# A nanobody against phosphopantetheine adenylyltransferase, edit by edit

Our target is bacterial phosphopantetheine adenylyltransferase, an enzyme of coenzyme A biosynthesis: MTTCVCPGSFDPLTLGHLDVIERCAALFEDVVVTVLHNPDKQGTFGADERVDLIERSVAHLDNVRAAAYANTLLVDVCRELGAPLVVKGLRGETDFSYETPMATMNRALSGLETVFIPGNPGMDHLSSSLIKQVAGLGGDVTGMVPEPVIGPLLERVGASR

Our starting binder is a nanobody: EVQLVESGGGVVQPGGSLRLSCAASGFTFSDYAMYWYRQAAGIERELIAAIINDGEAYYVDSVKGRFTISRDNSENTMYLQMNSLRAEDTGLYYCARDVEVELLGVYEDETIWGQGTLVTVSS

Every structure and binding outcome here is computed rather than measured. Residues are numbered sequentially along each chain, without an antibody numbering scheme.

Let's look at the site. On one side, a target helix presents S129, L130, K132, Q133, V134 and L137, next to a loop carrying D124 and H125. The nanobody meets this surface with its framework and all three binding loops, the CDRs. On the other side, CDR3 reaches the target's strand residues P7, G8 and L36, loop residues S9 and K41, and helical M102.

Each variant is compared with the parent sequence, meaning the best design so far.

## Around the target's L130 and S129

We begin with A to L at position 33, in CDR1, and V to N at position 106, in CDR3. The predicted effect on binding is unfavorable. In the parent, A33 rests on the target's L130, and V106 on its H37 and N38. The variant docks differently, with L33 just grazing target L73 and N106 grazing target S127. Either edit could be behind the move.

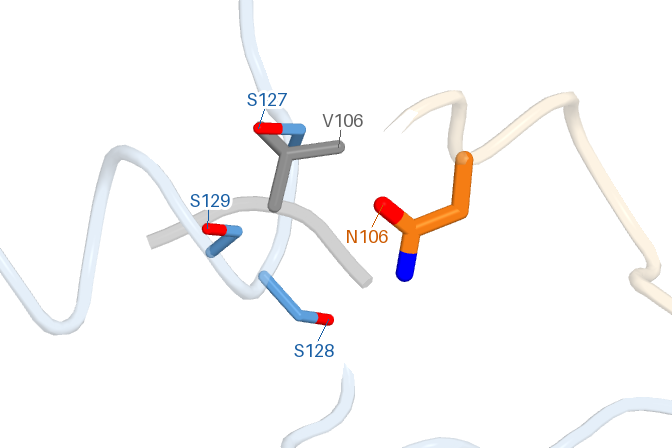
V to N at position 106 near target S127, S128 and S129, with the old binder laid onto the new pose, the old side chain gray, the new one orange and target residues blue. The close-ups each come from a single predicted structure, whose polar contacts are dashed; the text follows the consensus of the predictions, so the two can differ.

After I to T at position 52, in CDR2, the binder is predicted to bind much more loosely. I52 lies against the target's L130, while the smaller, more polar T leaves the nanobody without a reliable placement. We have no new contacts to explain why.

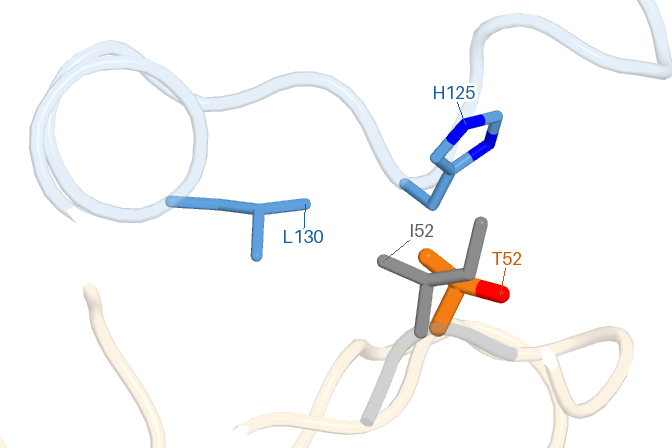
I to T at position 52, beside target H125 and L130.

With D to N at position 54 and D to I at position 98 installed, we expect a superior binder. Position 54, in CDR2, has no stable contact either way. Position 98, in CDR3, sits against the target's S129 before and after, and a nonpolar side chain may be easier to bury there than a carboxylate. Elsewhere, binder D31 is no longer near the like charge of target D124, and I52 gains target H125, though Y35 loses a hydrogen bond to the target's L130 backbone. Both edits enter the parent sequence.

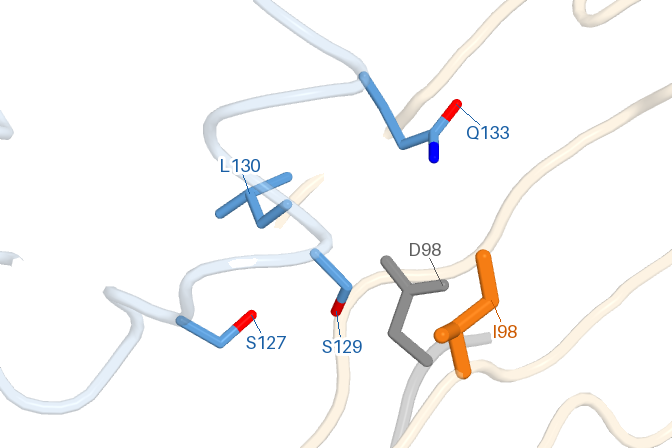
D to I at position 98, with target S127, S129, L130 and Q133.

Checked in silico, I to N at position 52 with Y to A at position 59 looks like a downgrade. Within CDR2, N52 keeps the contact with target H125 but gives up L130, while position 59 only brushes target L137 in either form. A polar amide may be a poor neighbor for that leucine, although we cannot separate the two edits.

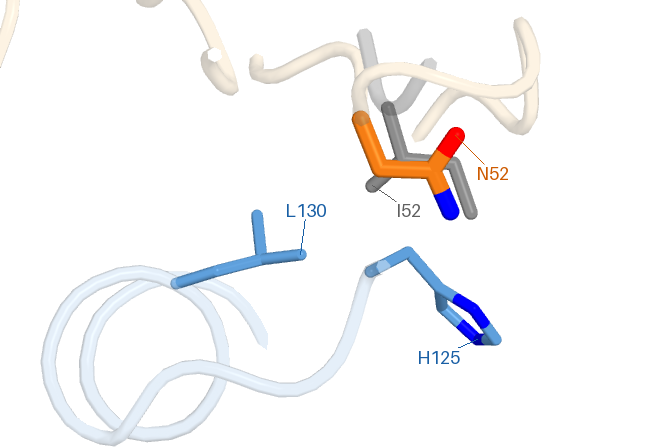
I to N at position 52, beside target H125 and L130.

Now take I to S at position 98 and D to S at position 109, both in CDR3. The computed verdict is strongly destabilizing for binding. In the parent, I98 leans on target S129, and D109 lightly touches target S129 and K132. The variant has no trustworthy bound arrangement, so the cost could lie in the lost nonpolar bulk, the lost charge or both.

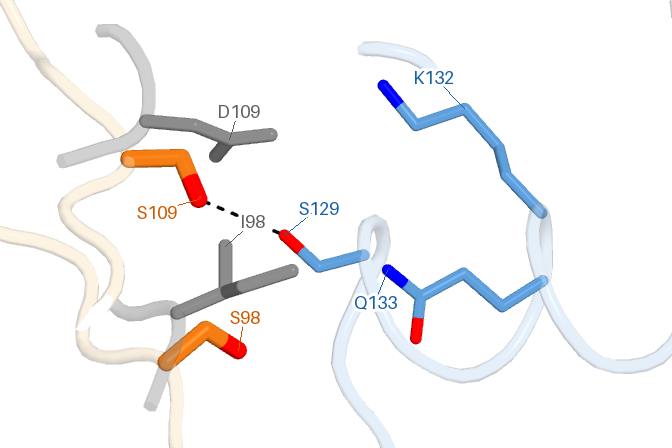
I to S at position 98 and D to S at position 109, with target S129, K132 and Q133.

## Along the helix and the H125 loop

For Y to M at position 58 with V to R at position 99, the predicted effect is unfavorable. The CDR2 ring at 58 covers the target's V134, L137 and G139, and the flexible M keeps V134 and L137 only. In CDR3, V99 skims target E93, whereas R99 reaches target Y98. CDR1 also loses contact with target G92 and E93, so the new reach apparently does not repay the losses.

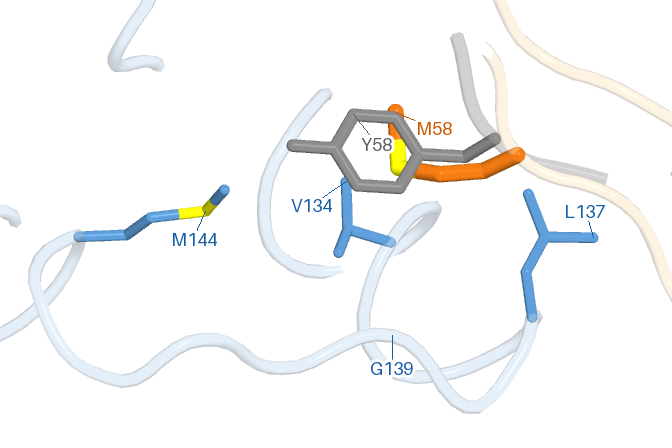
Y to M at position 58, with target V134, L137, G139 and M144.

After A to S at position 33 and I to A at position 52, the binder is predicted to bind tighter. Where A33 rests on target L130, S33 hydrogen-bonds to target E93, with both side-chain and backbone bonding. A52 retains only a light touch on the target's H125 and L130. Meanwhile N54 settles against target H125, and Y58 lets go of target L137 and G139. The small pair may let CDR1 and CDR2 seat differently, though neither edit earns the credit alone. We carry both forward.

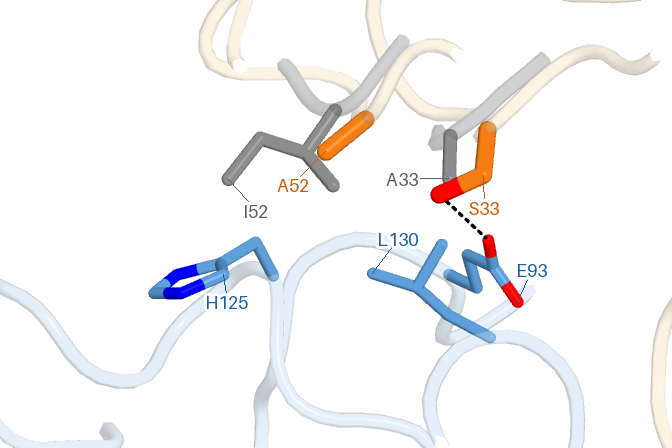
A to S at position 33 and I to A at position 52, with target E93, H125 and L130.

With Y to Q at position 35 and N to V at position 53 installed, we expect a far inferior binder. Y35, in CDR1, spans the target's L130 and Q133. Q35 hydrogen-bonds to that glutamine but leaves the leucine. V53 meets target H125 just as N53 does, and binder D31 gains hydrogen bonds to target T94. Plausibly, the added polar bonds cannot replace an aromatic cover over L130.

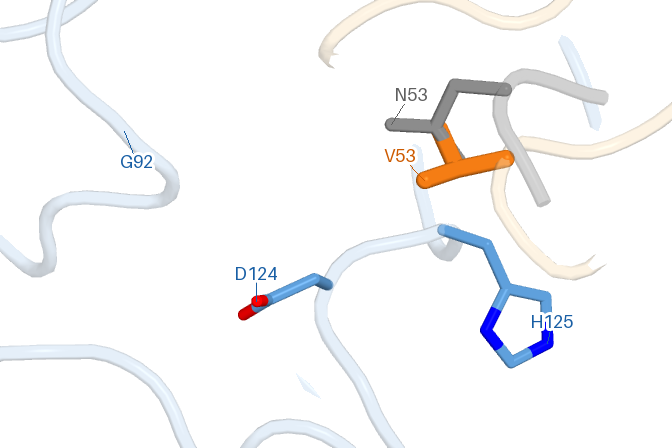
N to V at position 53, with target G92, D124 and H125.

## The M102 patch and the loops across the site

Checked in silico, E to Y at position 102 looks like an upgrade. This CDR3 position keeps its backbone hydrogen bond with target Y98. The new tyrosine also lies against the target's L74 and M102 and hydrogen-bonds to the L74 backbone. A ring tipped with a hydroxyl seems well suited to a greasy patch with an available backbone partner. Here a single edit takes the credit, and Y102 joins the parent sequence.

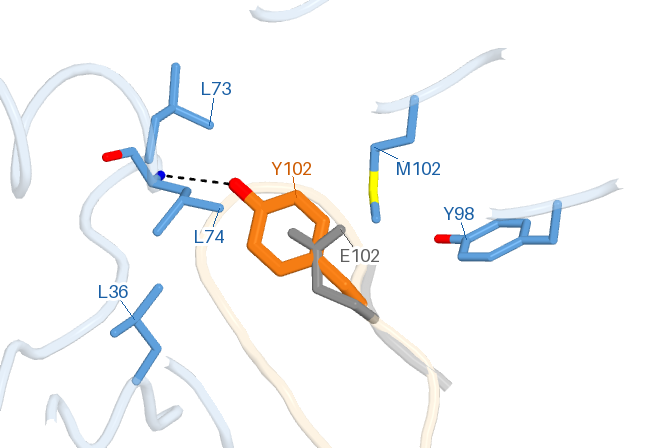
E to Y at position 102, with target L74, Y98 and M102.

Consider S to W at position 33 with V to Q at position 106. The computed verdict is strongly destabilizing for binding. In the current parent, S33 sits against target L130. W33 spreads further, over the target's G92, D124, H125 and L126, and the nanobody shifts. Q106 keeps target H37 and N38 but loses N71, while binder Y35, L47 and N53 lose their hold on target Q133, L137 and H125, respectively. The large ring may win its contacts by displacing others.

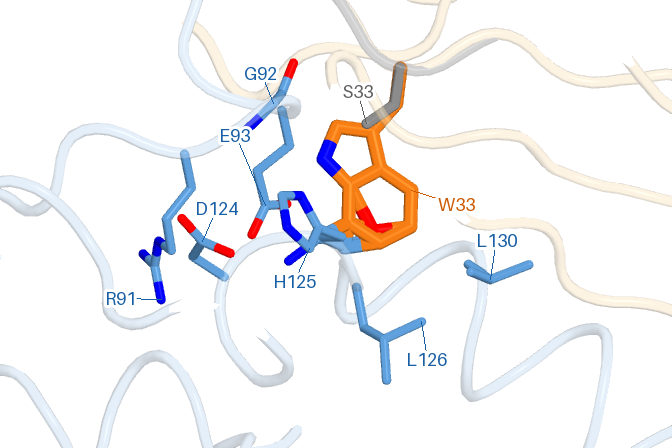
S to W at position 33, with the old binder laid onto the new pose, near target G92, D124, H125, L126 and L130.

For N to D at position 54 with I to D at position 98, the predicted effect is very unfavorable. These edits restore the starting acids. D54 loses the contact with target H125, and D98 keeps target S129 but drops Q133. Binder E100 gains a salt bridge to target K88, seemingly too little to compensate. The result agrees with our earlier comparison of these pairs.

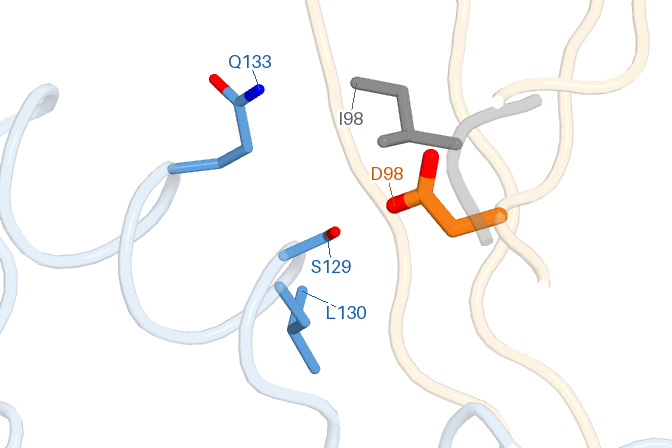
I to D at position 98, with target S129, L130 and Q133.

## Along CDR3

After E to D at position 56 and Y to W at position 102, the binder is predicted to bind much more loosely. Shortening the CDR2 acid removes only a glancing contact with target H125. W102 still meets target M102, but loses the L74 contact and the hydrogen bonds with target L74 and Y98. Binder E100 also loses its bond to the target's S9 backbone. The likelier culprit is W, which is bulkier than Y and lacks its hydroxyl.

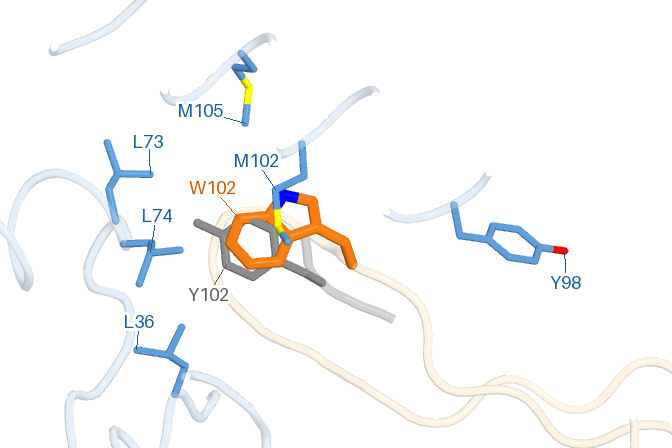
Y to W at position 102, with target L74, Y98, M102 and M105.

With I to N at position 98 and V to Q at position 106 installed, we expect a much poorer binder. N98 adds hydrogen bonds to target S129 but leaves Q133. Where V106 nestles against the target's H37, N38 and N71, Q106 merely skims N38, N71 and T72. Next door, binder Y107 loses its backbone pairing with target L36. Both positions may prefer branched, nonpolar side chains to amides.

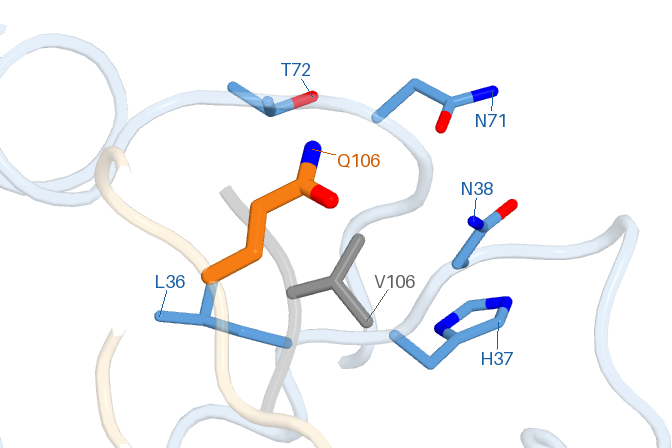
V to Q at position 106, with target L36, H37, N38, N71 and T72.

Checked in silico, I to A at position 98 with Y to I at position 102 looks like a major downgrade. The parent uses I98 against the target's S129 and Q133, and Y102 against its L74 and M102. No dependable complex emerges for the variant, perhaps because two separate footholds shrink at once.

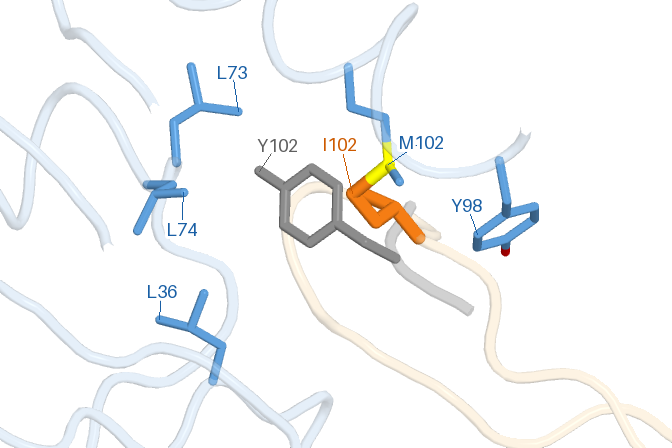
Y to I at position 102, with target L74, Y98 and M102.

## The CDR1 and CDR2 face

Turn to Y to G at position 32 with S to D at position 33. The computed verdict is destabilizing for binding. Neither Y32 nor G32 holds a steady contact, and D33 stays on target L130 while adding a hydrogen bond to target S127. Binder T28 picks up target E93 and T94, but Y37 loses its bond to target Q133, I98 its contact there, and Y102 its bond with target Y98. Glycine's flexibility or the new charge may disturb the fit well beyond CDR1.

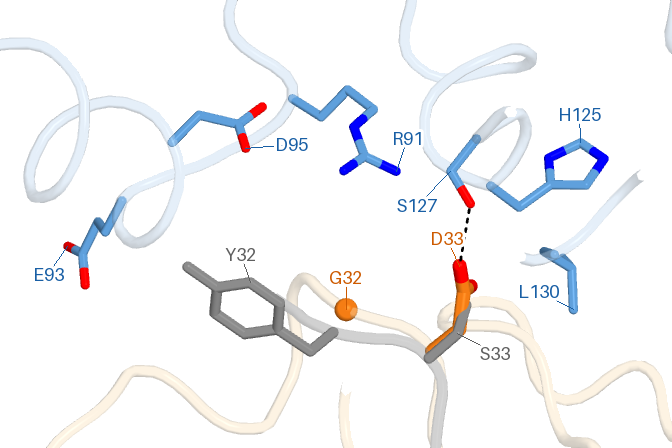
S to D at position 33 and Y to G at position 32, with target E93, H125, S127 and L130.

For Y to S at position 35 with N to E at position 54, the predicted effect is very unfavorable. S35 hydrogen-bonds to target Q133, but the ring's cover over L130 and Q133 is gone, and binder Y37 and I98 lose that glutamine too. E54 trades contact with target H125 for a place near the negatively charged D124. Lost packing and charge repulsion could both contribute.

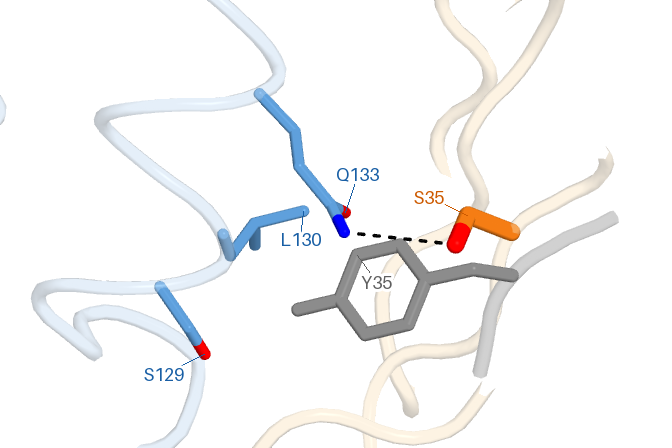
Y to S at position 35, with target S129, L130 and Q133.

After A to H at position 52 and V to R at position 99, the binder is predicted to bind far more loosely. A52 and V99 hardly engage the target, whereas H52 presses on its H125 and R99 on its Y98. Yet binder N53 and N54 both lose target H125, and Y58 loses target M144. The histidine may crowd out its neighbors, although R99 also appears in an earlier unfavorable pair.

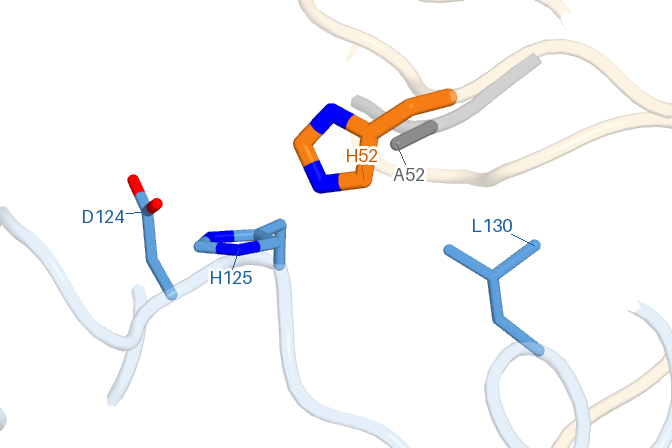
A to H at position 52, with target D124, H125 and L130.

With N to V at position 54 installed, we expect a greatly inferior binder. N54 rests against target H125, while V54 finds no lasting partner. Binder A52 moves against that histidine, and I98 loses target Q133. Because this edit stands alone, it suggests that being uncharged is not enough here, and that the shape or polarity of N matters.

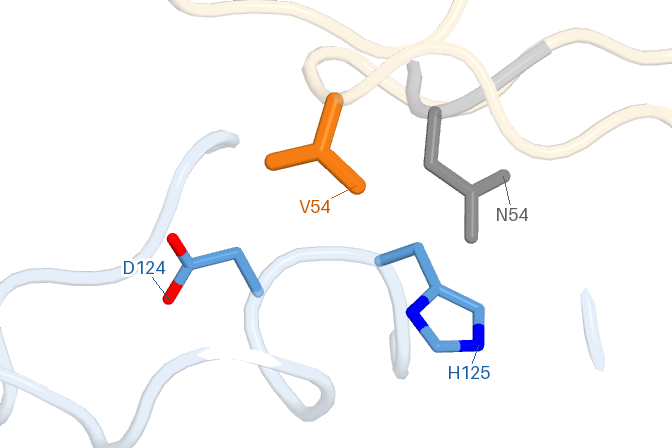
N to V at position 54, beside target D124 and H125.

## The whole interface

The best design overall is the parent sequence carrying S33, A52, N54, I98 and Y102, predicted to bind far better than the start: EVQLVESGGGVVQPGGSLRLSCAASGFTFSDYSMYWYRQAAGIERELIAAIANNGEAYYVDSVKGRFTISRDNSENTMYLQMNSLRAEDTGLYYCARIVEVYLLGVYEDETIWGQGTLVTVSS

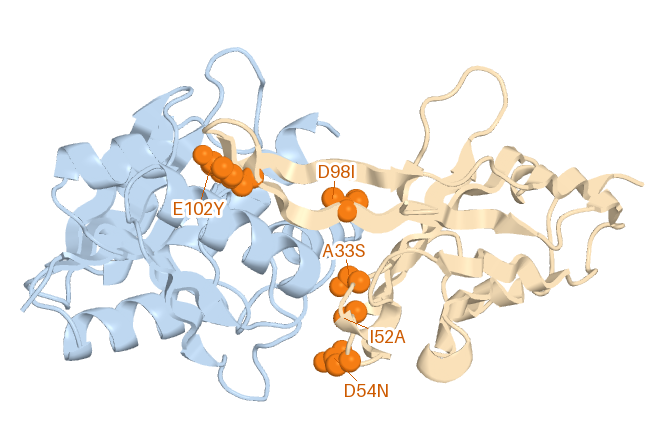
The final complex, with the target pale blue, the binder pale orange and the side chains that differ from the start as orange spheres.

So what does this target want? Along its helix, the predictions favor aromatic and nonpolar cover. Binder Y35 lies over target L130 and Q133, I98 over S129 and Q133, and Y58 over V134 and the nearby loop residue M144. From the framework, L47 and V60 meet target L137, and Y37 hydrogen-bonds to target Q133. Near the target's H125, the favored arrangement is a small pair, S33 with A52, alongside neutral amides at binder positions 53 and 54.

In CDR3, the predictions favor Y at 102, for both packing and hydrogen bonding at target L74, and a compact V at 106. Binder Y107 pairs with the target's L36 backbone, E100 hydrogen-bonds to its S9, and E108 and D109 form salt bridges with its K41 and K132, though no variant isolates these contributions.

The predictions argue against acids at binder positions 54 and 98, V at 54, T at 52, bulk at 33, and trading the tyrosines at 35 and 102 for the alternatives tried. Much of that evidence comes from paired edits, so hold the individual assignments loosely. Across the series, a new contact tends to be favored only when the rest of the interface stays largely seated.